# Substitutions in a nanobody designed against a gammaproteobacterial DnaJ domain-containing protein

Target sequence: MLNERRRQESGPAKPSEDLSTAEAYALLELKKGCSPEELKRAYRRMMNRYHPDKLASKGLPEEMMRIATEKTRKIKAAYEHLRQVHSTR

Starting nanobody (VHH): QVKLEESGGGLVQAGRSLRLSCAASEHTSSDSVLGWFRQAPGKERESVAVISLSGGRTSYADSVKGRFTISRDNAKKTLYLQMNSLKPEDTAVYYCAALSIRNLGPDSWGQGTQVTVSS

The modelled site was largely helical. The binder's CDR2 lay against target Glu63, Arg66 and loop residue Pro61. Its CDR3 covered a hydrophobic patch of target Tyr50, Leu55, Leu60, Met64 and Ile67, and formed a salt bridge with Glu29. Residues are numbered sequentially along each chain, not by an antibody scheme. All structures and binding effects were computational predictions, not experimental measurements.

## 1. Leu104Met

The Leu104Met variant was predicted to bind better than the starting design. In CDR3, leucine had packed against target Tyr50, Leu55, Lys58 and Leu60. Methionine kept Tyr50, Leu55 and Leu60, added Met64 and Ala68, and hydrogen-bonded to Lys58 through its backbone. Its longer, flexible chain probably fitted the patch more fully. Binder Leu99 and Asn103 also gained contacts, while Ile101 lost target Met64. The variant became the running best.

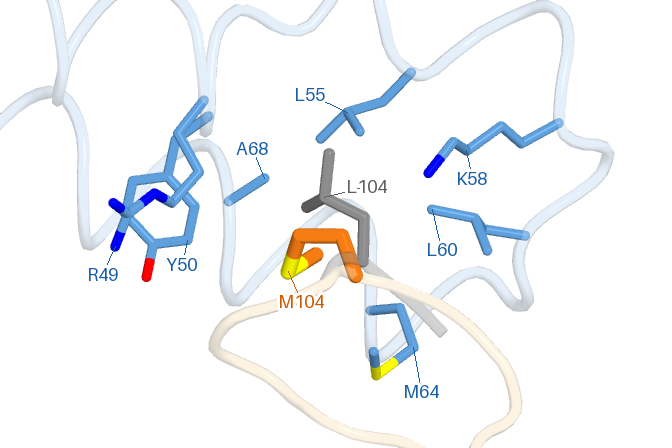
Leu104Met near Tyr50, Leu55, Leu60, Met64 and Ala68, with the old side chain gray, the new one orange and target residues blue. Only one of the repeated predictions is pictured each time, with dashes for its possible hydrogen bonds; the text counts only contacts that most of the models share.

## 2. Met104Thr

Met104Thr seemed to diminish predicted affinity sharply. No reliable binding pose emerged. Short, polar threonine probably could not span the hydrophobic surface that methionine covered from target Tyr50 to Ala68. Methionine was retained.

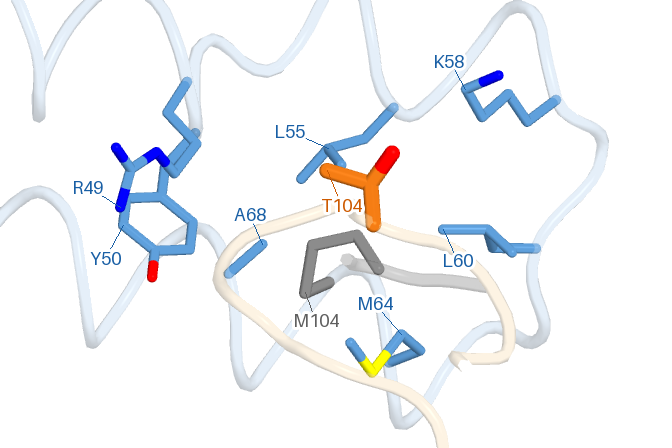
Met104Thr beside target Tyr50, Leu55, Leu60, Met64 and Ala68.

## 3. Arg57Ser

Arg57Ser made predicted binding weaker. This CDR2 arginine had rested against target Glu63, whereas serine formed a hydrogen bond with it. The new bond apparently did not make up for the loss of the larger side chain, and arginine was kept.

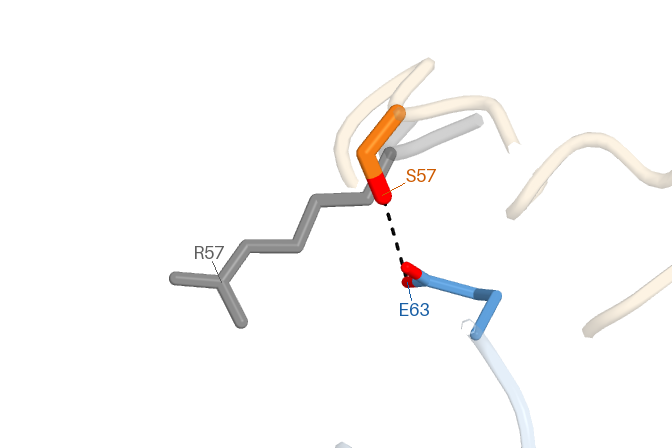
Arg57Ser next to target Glu63.

## 4. Ile101Met

The binder bearing Ile101Met fell far short of the running best in the predictions. Isoleucine had packed from CDR3 against target Ile67, but the variant could not be placed with confidence. Hydrophobic character alone was apparently insufficient here, and the substitution was dropped.

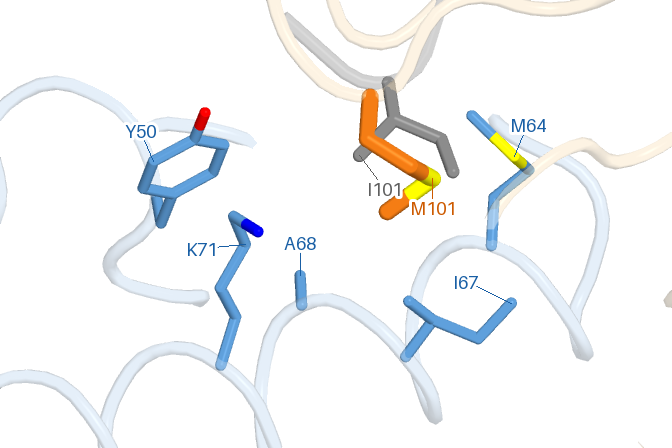
Ile101Met near target Tyr50, Met64, Ile67 and Lys71.

## 5. Ser59Asn

Compared with the running best, the Ser59Asn variant was expected to bind much more weakly. Serine in CDR2 had hydrogen-bonded to the backbone of target Glu63, and the variant gave no dependable pose. So close an approach to the main chain may have left little room for an amide. Serine stayed.

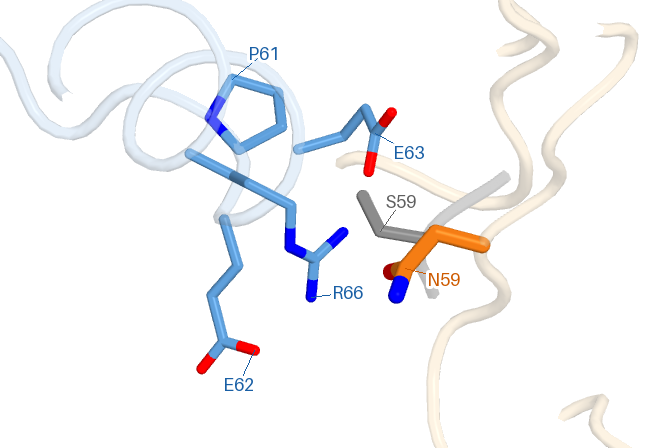
Ser59Asn beside target Pro61, Glu62 and Glu63.

## 6. Ile101Gln

Predicted binding of the Ile101Gln variant was about equivalent to that of the running best. Glutamine preserved the packing on target Ile67, added packing and a hydrogen bond with Lys71, and made a backbone hydrogen bond to Tyr50. Binder Met104, however, lost target Leu60. The gains and losses may have cancelled, and isoleucine remained.

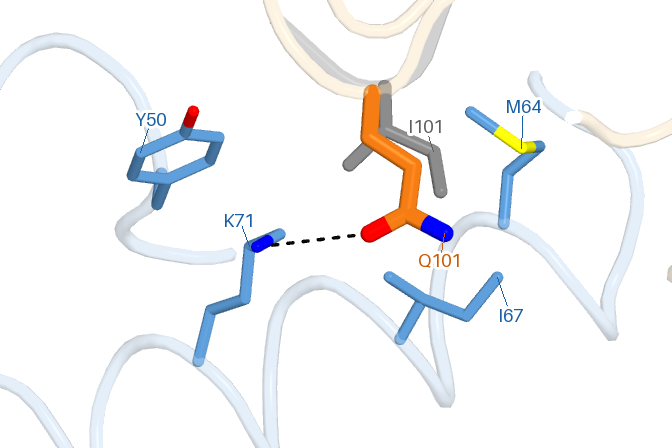
Ile101Gln among target Tyr50, Ile67 and Lys71.

## 7. Val50Phe

Val50Phe appeared to reduce computed affinity greatly. The binder's valine, in CDR2, had sat against target Pro61 and Glu63. With phenylalanine no convincing complex was obtained, plausibly because the ring was too bulky for that space. It was not carried forward.

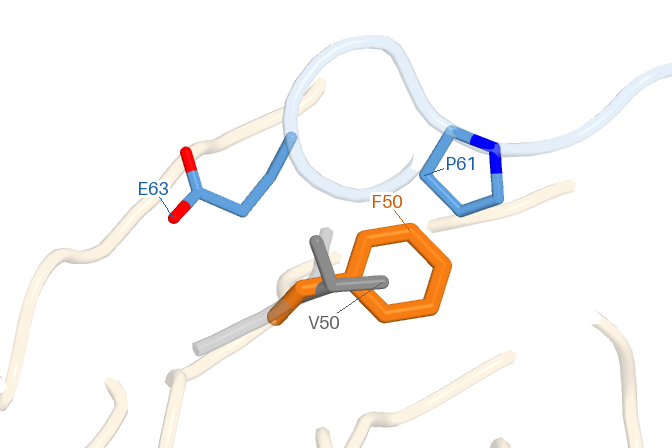
Val50Phe facing target Pro61 and Glu63.

## 8. Val50Ile

Val50Ile weakened modelled binding. Isoleucine touched the same target residues as valine, Pro61 and Glu63, but the backbone hydrogen bond from binder Met104 to target Lys58 disappeared. Even one extra carbon may have shifted the fit without reaching a new partner. Valine was retained.

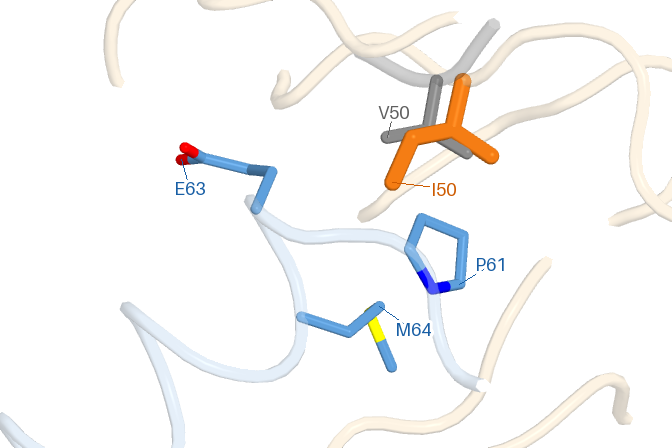
Val50Ile near target Pro61, Glu63 and Met64.

## 9. Ser59Lys

The binder bearing Ser59Lys was predicted to underperform the running best by a wide margin. Although lysine might have complemented target Glu62 and Glu63, no trustworthy pose was found. As with asparagine, a larger side chain probably disrupted serine's close approach to the Glu63 backbone. Serine was kept.

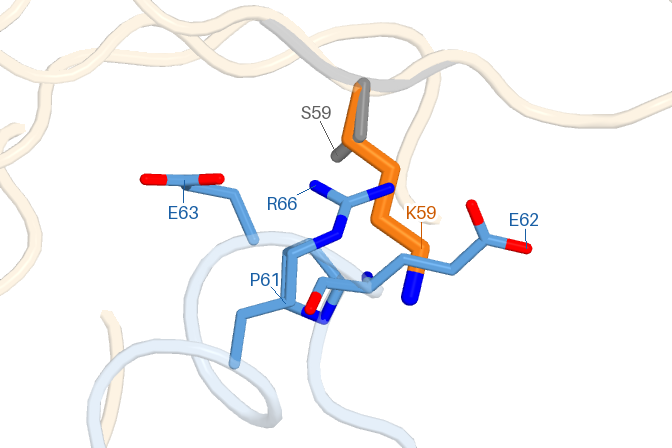
Ser59Lys laid onto the earlier design's pose, near target Glu62, Glu63 and Arg66.

## 10. Ser52Asn

Against the running best, the Ser52Asn variant was computed to bind more tightly. Serine in CDR2 had only packed against target Glu63. Asparagine kept that contact and added a hydrogen bond, probably because its amide reached farther. The gain came despite the loss of the backbone hydrogen bonds from binder Asn103 and Met104 to target Lys58, which therefore seemed dispensable. This variant became the running best.

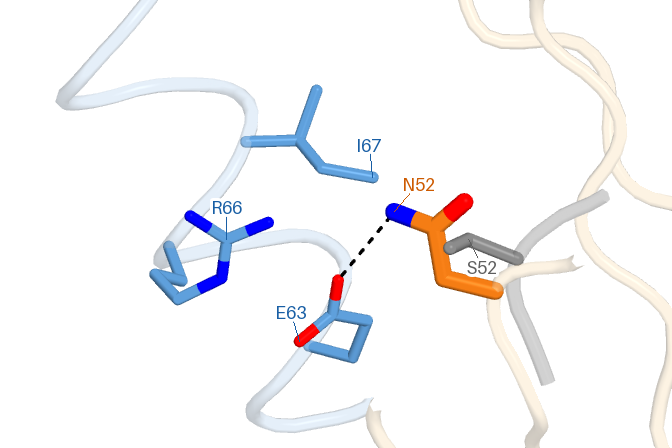
Ser52Asn beside target Glu63, Arg66 and Ile67.

## 11. Gly105Arg

The Gly105Arg variant was judged better in predicted binding. Both glycine and arginine at this CDR3 position only grazed target Leu60 and Met64, so the contacts did not explain the improvement. The substitution joined Ser52Asn and Leu104Met in the running best.

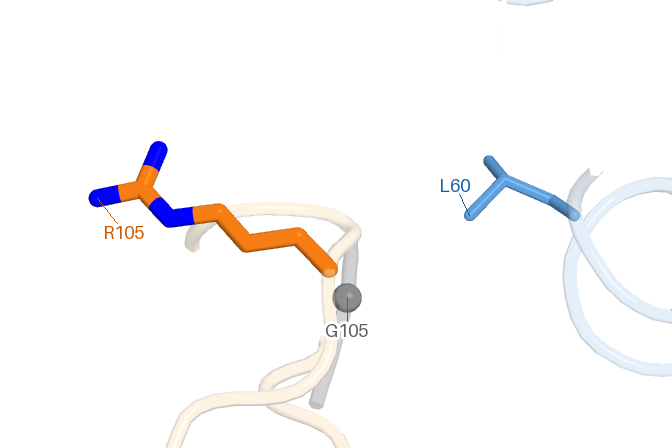
Gly105Arg near target Leu60.

## 12. Leu99Gly

Leu99Gly seemed to lower predicted affinity severely. Leucine had packed against target Pro61 and Met64, and without it the binder had no well-defined pose. Glycine removed that hydrophobic surface and may also have loosened CDR3. Leucine stayed.

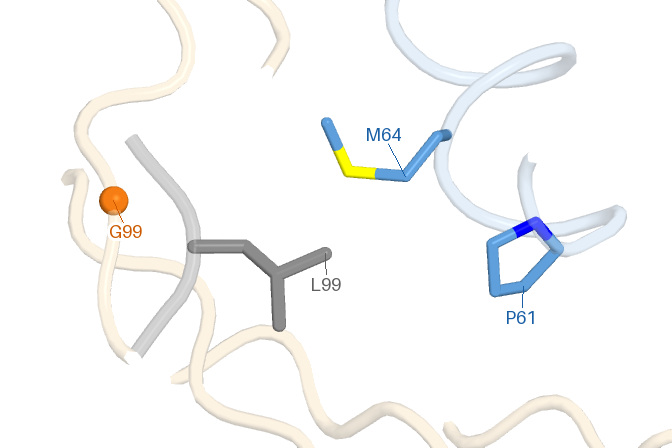
Leu99Gly opposite target Pro61 and Met64.

## 13. Met104Leu

Met104Leu, which restored the original residue, made predicted binding much weaker. Leucine contacted target Tyr50, Leu55, Met64 and Ala68 but missed Leu60. Binder Leu99 lost target Pro61, and binder Arg102 exchanged packing on Arg49 for a backbone hydrogen bond to Tyr50. Branched leucine may have seated the whole loop less well than methionine, which was retained.

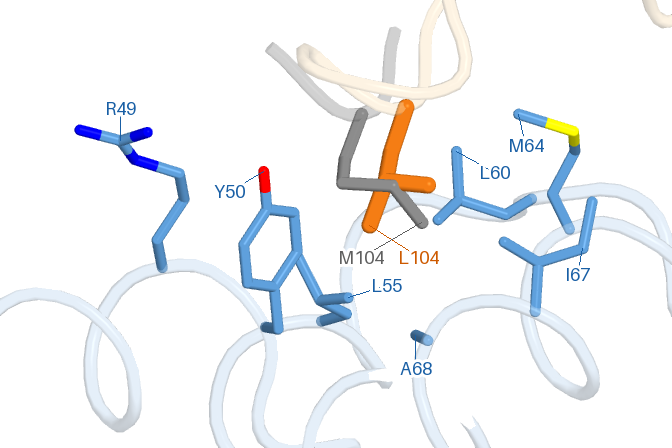
Met104Leu among target Tyr50, Leu55, Leu60, Met64 and Ala68.

## 14. Ile101Met

The binder bearing Ile101Met, now alongside Ser52Asn and Gly105Arg, underperformed the running best in the model. Isoleucine had touched target Ile67 and Lys71, whereas methionine touched only Ile67. Binder Arg102 also lost its packing on target Arg49, and Met104 lost Leu60. Methionine may have disturbed the loop without the compensating hydrogen bonds that glutamine had offered. Isoleucine was kept.

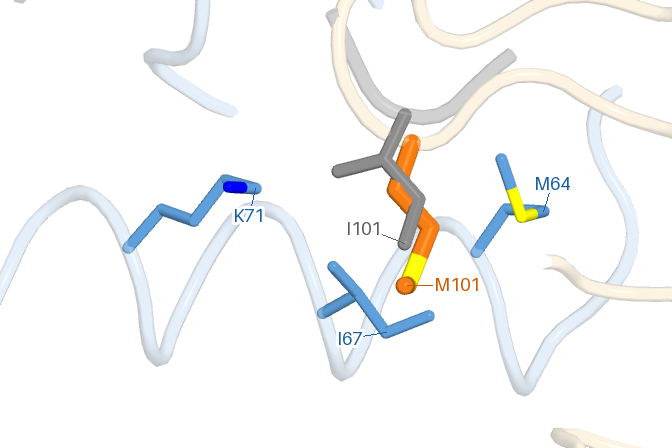
Ile101Met beside target Met64, Ile67 and Lys71.

## 15. Asn103Trp

The Asn103Trp variant and the running best were expected to bind about equally. This CDR3 asparagine had no persistent target contact. Tryptophan packed against target Arg49, but binder Arg102 stopped doing so. One contact apparently replaced another, and the substitution was not adopted.

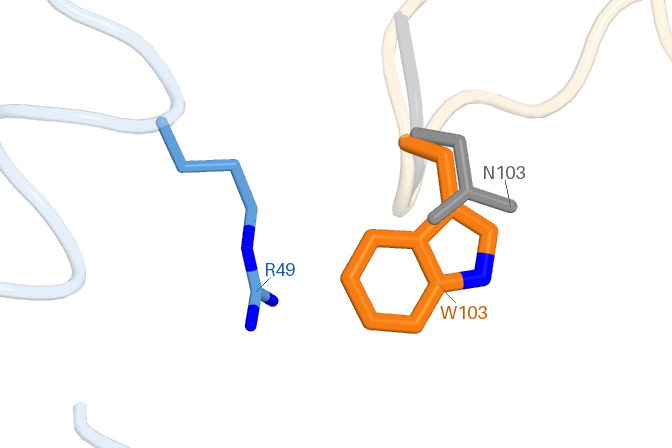
Asn103Trp next to target Arg49.

## 16. Arg57Asn

The Arg57Asn variant was judged roughly equivalent to the running best in computed binding. In this background, arginine packed against target Glu63 and Arg66, forming a salt bridge with the first while bringing like charge near the second. Asparagine kept only the Glu63 packing. Lost attraction and relieved repulsion may have balanced, and arginine remained.

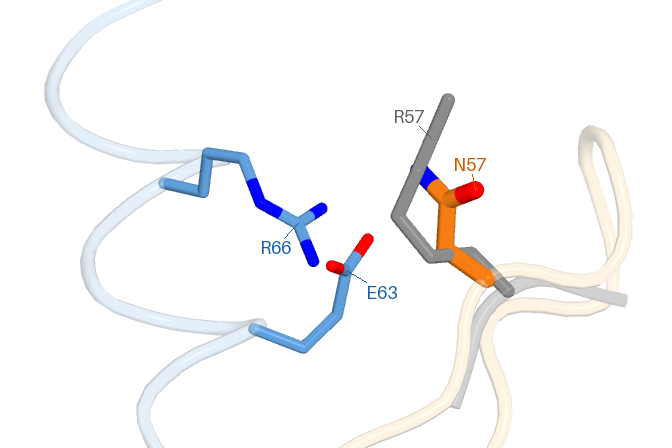
Arg57Asn near target Glu63 and Arg66.

## The best design

The best design carried Ser52Asn/Leu104Met/Gly105Arg and was predicted to bind far better than the start, with moderate confidence in the modelled interface.

Final sequence: QVKLEESGGGLVQAGRSLRLSCAASEHTSSDSVLGWFRQAPGKERESVAVINLSGGRTSYADSVKGRFTISRDNAKKTLYLQMNSLKPEDTAVYYCAALSIRNMRPDSWGQGTQVTVSS

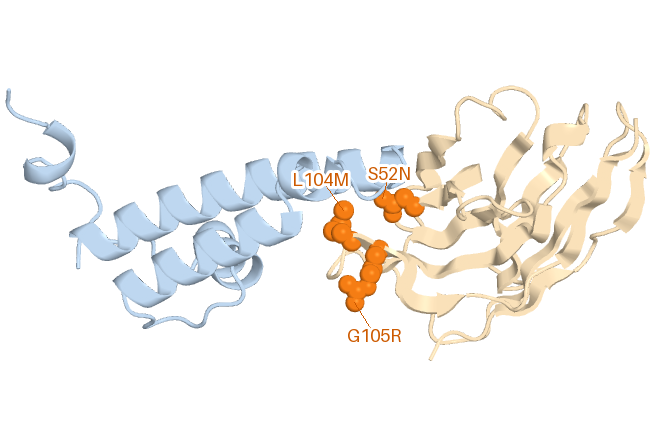
The final complex, with the target pale blue, the binder pale orange and the side chains that differ from the start as orange spheres.

## What the predictions favored at this site

The predictions favored hydrophobic coverage by CDR3. Binder Met104 spanned target Tyr50, Leu55, Leu60, Met64 and Ala68, while Leu99 covered Pro61 and Met64, the latter shared with binder Val33. Position 101 accepted isoleucine or hydrogen-bonding glutamine against target Ile67 and Lys71. Arginine was preferred to glycine at 105 for reasons that remained unclear.

Around target Glu63, the models favored a close CDR2 fit: compact valine at binder position 50, a hydrogen-bonding asparagine at 52, small serine at 59, and arginine or asparagine at 57. Salt bridges from binder Arg102 to target Glu29 and from framework Lys65 to target Glu62 were present but were not tested by substitution.

The predictions argued against larger side chains at binder positions 50 and 59, serine at 57, glycine at 99, methionine at 101, and threonine or leucine at 104.